# Substitutions in a nanobody against an SGNH/GDSL hydrolase

The target is an SGNH/GDSL hydrolase family protein from Actinomycetes.

Target sequence: MIRRAHDHGLQALGATILPFEGDSLGFYTPEREAARQALNRWIRTSGAYDGVVDFDAAVRDPQHPGRLLAAYDSGDGLHPNDAGMAAMAQAFPLKLLRR

Starting nanobody, numbered sequentially: EVQLVESGGGLVQPGGSLRLSCAASGRTFSTYNMAWFRQAPGQEREFVAGISRSGYFTLYADSVRGRFTNSRDNSKNTLYLQMNSLRAEDTAVYYCAALGGDDVRRTLEAENMDYWGQGTLVTVSS

Predicted complex (target, then binder):
Amino acid sequence: MIRRAHDHGLQALGATILPFEGDSLGFYTPEREAARQALNRWIRTSGAYDGVVDFDAAVRDPQHPGRLLAAYDSGDGLHPNDAGMAAMAQAFPLKLLRR
Amino acid sequence: EVQLVESGGGLVQPGGSLRLSCAASGRTFSTYNMAWFRQAPGQEREFVAGISRSGYFTLYADSVRGRFTNSRDNSKNTLYLQMNSLRAEDTAVYYCAALGGDDVRRTLEAENMDYWGQGTLVTVSS
Repeated sequence: MIRRAHDHGLQALGATILPFEGDSLGFYTPEREAARQALNRWIRTSGAYDGVVDFDAAVRDPQHPGRLLAAYDSGDGLHPNDAGMAAMAQAFPLKLLRR
Repeated sequence: EVQLVESGGGLVQPGGSLRLSCAASGRTFSTYNMAWFRQAPGQEREFVAGISRSGYFTLYADSVRGRFTNSRDNSKNTLYLQMNSLRAEDTAVYYCAALGGDDVRRTLEAENMDYWGQGTLVTVSS
């Protein structure tokens, strides 16, 4: 068997940007949400990356996509809690990248 | 074990689009990492696209990134491959394949895949 040394695992990866509506620091604006969504669409579909990890989809509230799922929110509308970090870790199985 | 059945192949002009589906039955679909492979006549099967069991991680061969998008719907036990901007070189039999959940940390390479569909033919006419 010819070993393809980690040539698949050395490729460029993109990650989507997490939601922050309701953040306690006041960073959210409708314009920043529109920018986040545009960047995430580009990350998912542009072909710039060999692989994409969709952290946004993994931790967002499906009923309110600009917000973290409440169960994953550390309480500040911005940082995931331990459950949210575990969901992000499961969204990105590192061994699928390596050879 | 899981049984995999591909559909959606056909004849298309260059620049056209097709959407392939892979219906899974048997064991729980949501526990498998999935991949698409293709095989042209006289060639070895080559990796096209991969997707993690959650659907949140996707991976593409260089030859298809930006043109192909894979996705899954675990509630329907179905894997999809949206193929846009098709070229003659995309002509092949396309296979879906599954890598079992309980030993999943291996790469999405053909020799690692546990289950294979029978394939669906995609022909891109020049």

All structures and changes in binding here are computed predictions, not measurements.

## R105L

The template, meaning the best design so far, is initially the starting nanobody. R105L removes a positive charge from its CDR3, where Arg105 has no known partner because the complex cannot be modelled reliably. Predicted binding goes down. The mutant's placement is also uncertain, so no contact explains the loss.

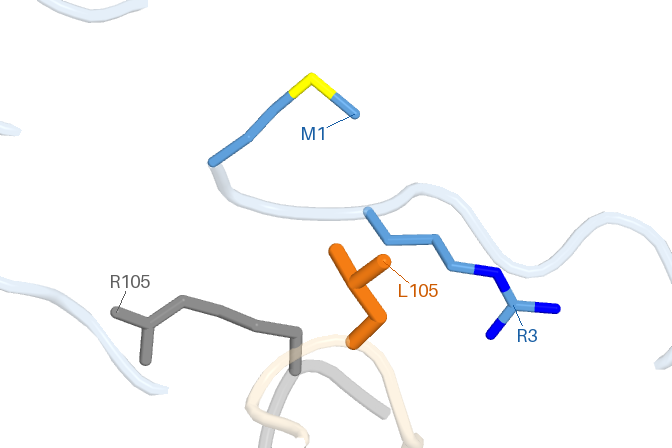
R105L near target Met1 and Arg3, with the old binder overlaid on the new pose (old side chain gray, new orange, target residues blue). In every panel, a dashed line is a polar contact in that particular model; the description keeps to bonds found in a majority of the models.

## L59D and T107A

This mutant puts an acid at CDR2 Leu59 and trims CDR3 Thr107, neither of which has established contacts. Computationally, it binds less well than the template. Its pose is unresolved, and the loss cannot be assigned to either substitution.

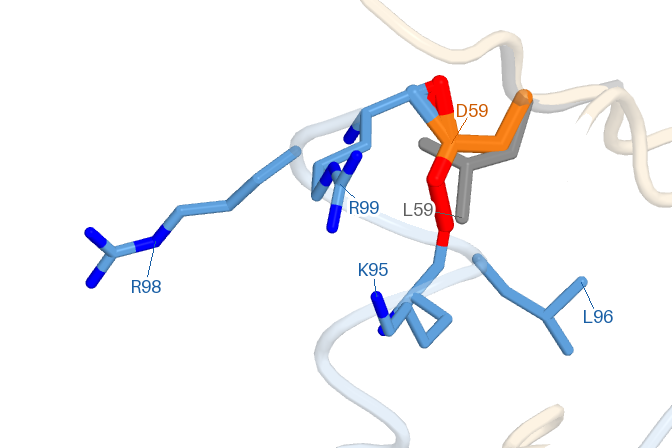
L59D near target Lys95, Leu96, Arg98 and Arg99, with the old binder overlaid on the new pose.

## Y56F, F57L and R105L

In CDR2, Tyr56 loses its hydroxyl and Phe57 its ring, while CDR3 Arg105 again becomes leucine. None has a defined partner. Together, these substitutions leave predicted binding about where it was. No dependable pose emerges, and the template stays.

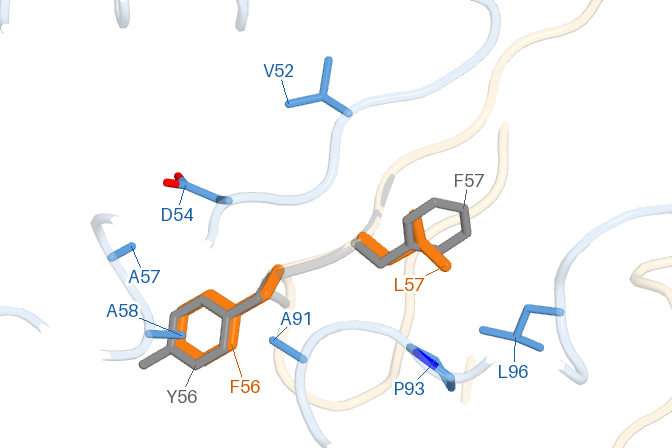
F57L and Y56F near target Val52, Asp54, Ala57, Ala58, Ala91, Pro93 and Leu96.

## F57Y, T58V and E111W

Here CDR2 Phe57 gains a hydroxyl, neighboring Thr58 loses one, and CDR3 Glu111 becomes a large aromatic. Their original contacts are unknown. Predicted binding falls, and the model is too uncertain to say why.

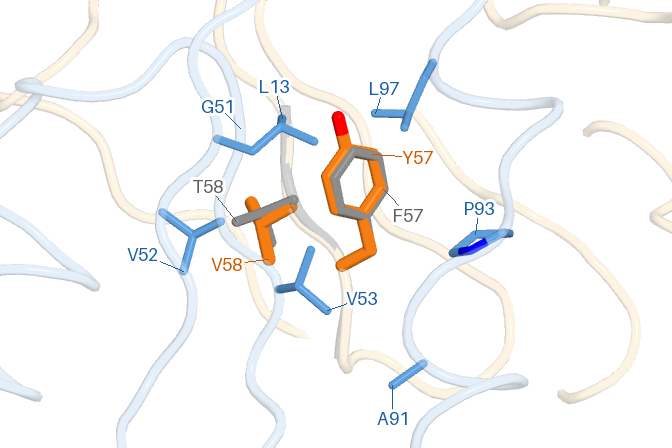
F57Y and T58V near target Leu13, Gly51, Val52, Val53, Ala91, Pro93 and Leu97.

## S52V and L108I

Both substitutions introduce beta-branched side chains, at CDR2 Ser52 and CDR3 Leu108, whose partners are undefined. In the calculation, this mutant compares unfavorably with the template. Branching restricts the backbone, but without a credible pose we cannot tell whether that matters.

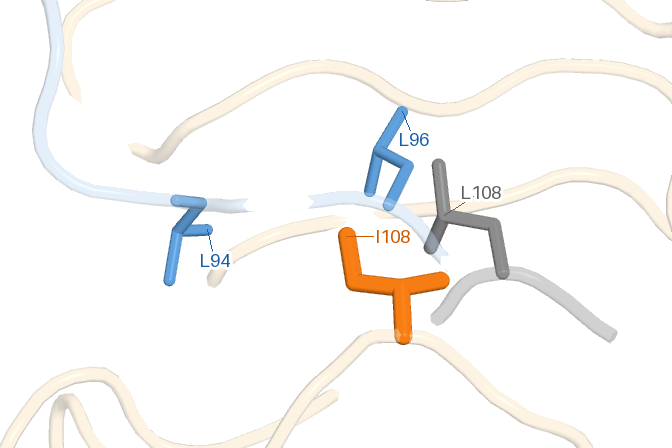
L108I near target Leu94 and Leu96.

## Y56W and L108F

Larger aromatics replace CDR2 Tyr56 and CDR3 Leu108, neither yet placed against the target. Introduced into the template, they shift predicted binding unfavorably. The added bulk yields no recognizable interface.

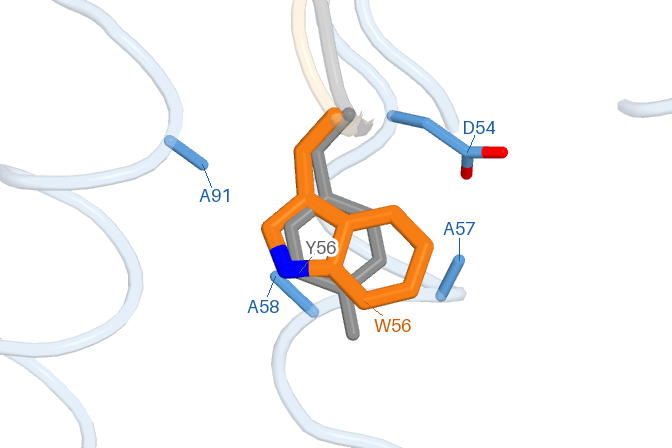
Y56W near target Asp54, Ala57, Ala58 and Ala91.

## S54L, Y56N and L59F

This mutant makes CDR2 Ser54 hydrophobic, Tyr56 small and polar, and Leu59 aromatic, all without known starting contacts. Binding is predicted to drop. The docking remains ambiguous, leaving the cause open.

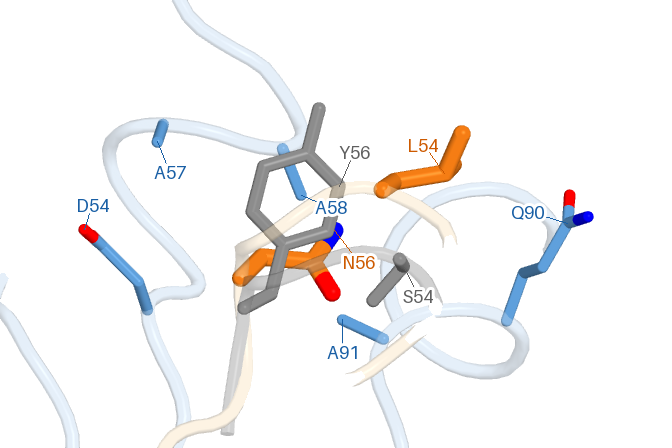
Y56N and S54L near target Asp54, Ala57, Ala58, Gln90 and Ala91.

## S52L and T58L

Leucines replace two small polar CDR2 residues, Ser52 and Thr58, which have no assigned partners. The mutant is computed to bind more weakly than the template. It too lacks a trustworthy pose, so the starting nanobody is kept.

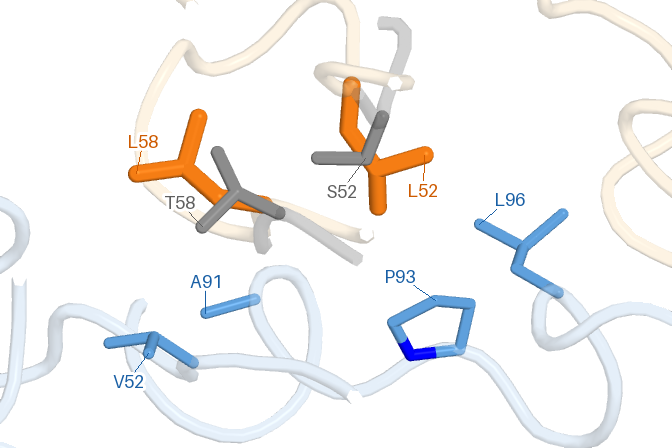
S52L and T58L near target Val52, Ala91, Pro93 and Leu96.

## F57L and T58M

CDR2 Phe57 becomes aliphatic, and Thr58 becomes a long, flexible methionine. Neither original residue has identifiable contacts. The pair shifts predicted binding favorably, and this mutant becomes the template.

We now have an interface to read. Binder Leu57 rests against target Val53, Phe92 and Pro93. Binder Met58 packs against target Val52, and their backbones form a hydrogen bond. This suggests that CDR2 pairs with a target strand while leucine fills an adjacent hydrophobic patch. Because backbone bonding does not require methionine, and F57L appeared earlier in a neutral mutant, neither substitution can take sole credit.

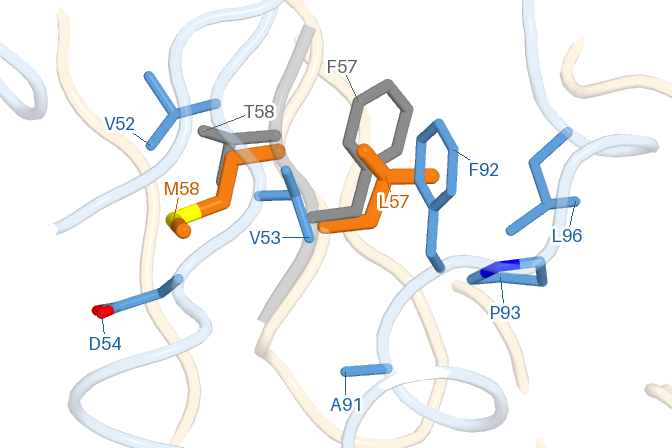
F57L and T58M near target Val52, Val53, Asp54, Ala91, Phe92, Pro93 and Leu96.

## E109H

Histidine replaces CDR3 Glu109, which has no persistent contact with the target. Predicted binding stays about level. His109 finds no regular partner either, which probably explains the indifference, although binder Thr107 now touches target Arg98. The template is unchanged.

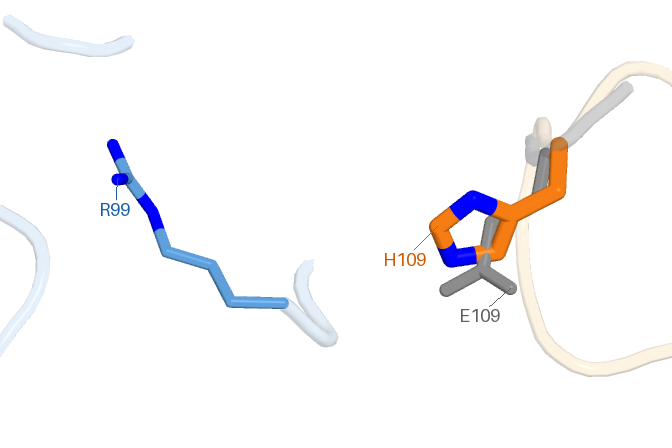
E109H near target Arg99.

## L108K

CDR3 Leu108, which packs against the target's helical Leu96, becomes a positively charged lysine. Computationally, the mutant binds far better than the template and replaces it.

Binder Lys108 hydrogen-bonds to the backbone of Gly9 in a target loop, and the pose shifts. Binder Leu59 now meets target Leu10, binder Arg65 meets target Asp50, and binder Asp102 forms a salt bridge with target Lys95. In exchange, binder Asn33 leaves target Leu96, and binder Ser52 and Leu57 leave target Pro93.

Lysine can donate a hydrogen bond at the end of a long side chain, which leucine cannot, nor can the isoleucine and phenylalanine tried earlier. The gain plausibly reflects the whole rearrangement as well as that bond.

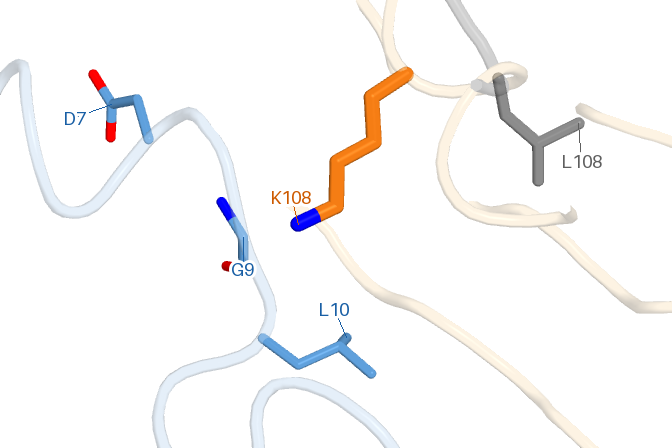
L108K near target Asp7, Gly9 and Leu10, with the old binder overlaid on the new pose.

## L59I

CDR2 Leu59, lying against target Leu10, changes to its isomer. This leaves predicted binding essentially where it was. Ile59 keeps the contact, and binder Asp103 picks up packing with target Lys95. Either aliphatic shape apparently serves, and the template retains leucine.

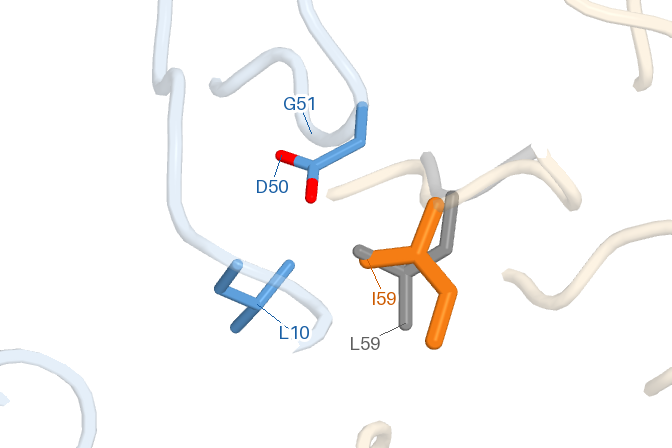
L59I near target Leu10, Asp50 and Gly51.

## Y56V, D103T and R105Y

CDR2 Tyr56 packs against target Ala57, Ala58 and Ala91 and shares a backbone hydrogen bond with target Asp54. In CDR3, Asp103 only grazes target Leu96, while Arg105 packs against that leucine and hydrogen-bonds to its backbone. With valine, threonine and tyrosine in their places, predicted binding drops sharply.

The mutant no longer docks convincingly and is discarded. Valine may be too small to cover the alanines, but the simultaneous loss of two CDR3 charges could also be responsible.

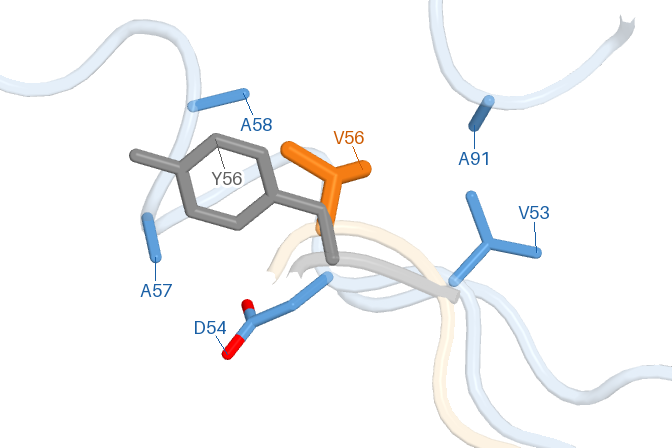
Y56V near target Val53, Asp54, Ala57, Ala58 and Ala91.

## S54W, M58I and D102L

This mutant enlarges CDR2 Ser54, which brushes target Ala91, and puts isoleucine at Met58, the backbone partner of target Val52. It also replaces CDR3 Asp102, which packs and forms a salt bridge with target Lys95. Computed binding is far weaker than the template's.

The defined pose disappears, and the template stands. Leucine cannot keep the salt bridge, tryptophan may crowd the target's helix, and isoleucine may fit poorly beside the strand. These possibilities cannot be separated here.

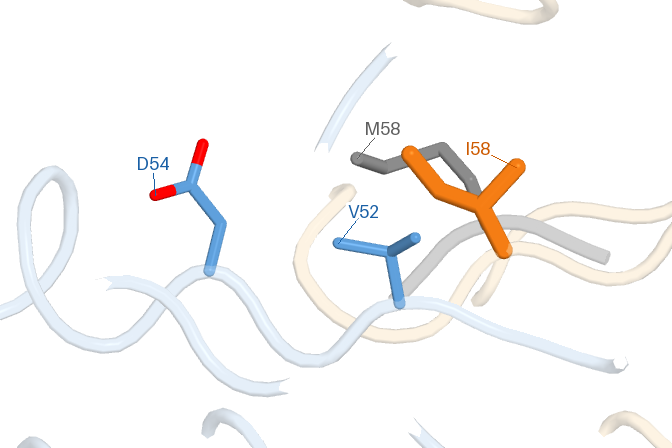
M58I near target Val52 and Asp54.

## Y56F

This substitution removes only the hydroxyl of CDR2 Tyr56, which covers target Ala57, Ala58 and Ala91 and bonds backbone to backbone with target Asp54. It leaves modelled binding about the same. Phe56 preserves all these contacts, suggesting that the ring and main chain do the work. The template keeps tyrosine.

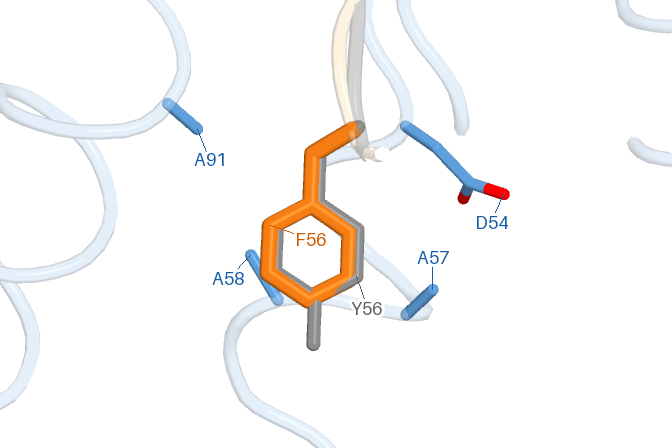
Y56F near target Asp54, Ala57, Ala58 and Ala91.

## L59I, R105L and E109H

Three earlier substitutions are combined. In the template, binder Leu59 touches target Leu10, binder Arg105 packs against target Leu96 and bonds to its backbone, and binder Glu109 has no lasting partner. Predicted binding goes up, and all three are carried forward.

Ile59 still meets target Leu10, and His109 remains unengaged. Binder Leu105 gives up the hydrogen bond but touches both target Leu10 and Leu96. Elsewhere, binder Arg65 loses its bond to the backbone of target Tyr49.

Nonpolar packing between two target leucines is a plausible source of the gain, though this mutant does not isolate it. R105L alone lowered predicted binding in the starting nanobody, so any benefit probably depends on the surrounding substitutions and pose.

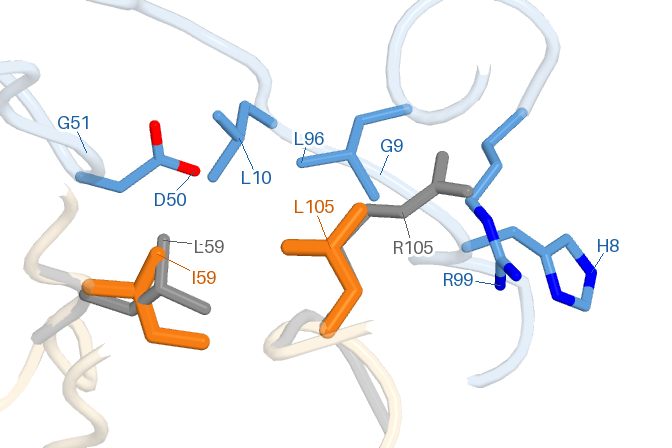
R105L and L59I near target His8, Gly9, Leu10, Asp50, Gly51, Leu96 and Arg99.

## The resulting design

The best design overall carries F57L, T58M, L59I, R105L, L108K and E109H. It is predicted to bind far better than the starting nanobody, with a confidently modelled interface.

Final sequence: EVQLVESGGGLVQPGGSLRLSCAASGRTFSTYNMAWFRQAPGQEREFVAGISRSGYLMIYADSVRGRFTNSRDNSKNTLYLQMNSLRAEDTAVYYCAALGGDDVLRTKHAENMDYWGQGTLVTVSS

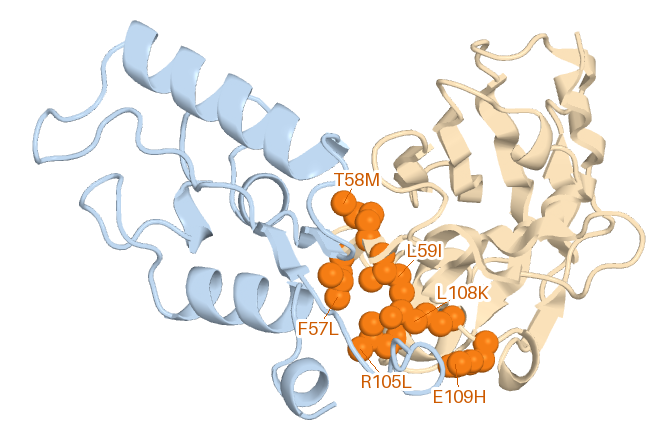
The whole final complex, with the target pale blue, the binder pale orange and side chains that differ from the start as orange spheres.

## What this target wants from a binder

The predictions favor a binder that runs along the target's strand and flanking loops. Binder Tyr56, Met58 and framework Tyr60 make backbone hydrogen bonds with target Asp54, Val52 and Asp50, respectively. Framework Arg65 adds bonds to the backbone of target Gly47 and Ala48.

Around these bonds, the models favor nonpolar packing. Binder position 56 suits tyrosine or phenylalanine over the target's helical alanines, and position 57 suits leucine against target Val53 and Phe92. Position 59 accepts leucine or isoleucine against target Leu10. In this pose, binder Leu105 spans target Leu10 and Leu96.

CDR3 supplies the polar complement: Asp102 and Asp103 form salt bridges with target Lys95 and Arg99, and Lys108 reaches the backbone of target Gly9. That lysine has the strongest evidence, giving a large predicted gain on its own. Binder position 109 appears to matter little.

The predictions argue against returning to leucine at binder position 108. More tentatively, since these changes were tested only in combinations, they discourage shrinking the ring at 56, adding bulk at 54, replacing Met58 with a branched residue or removing the CDR3 acids.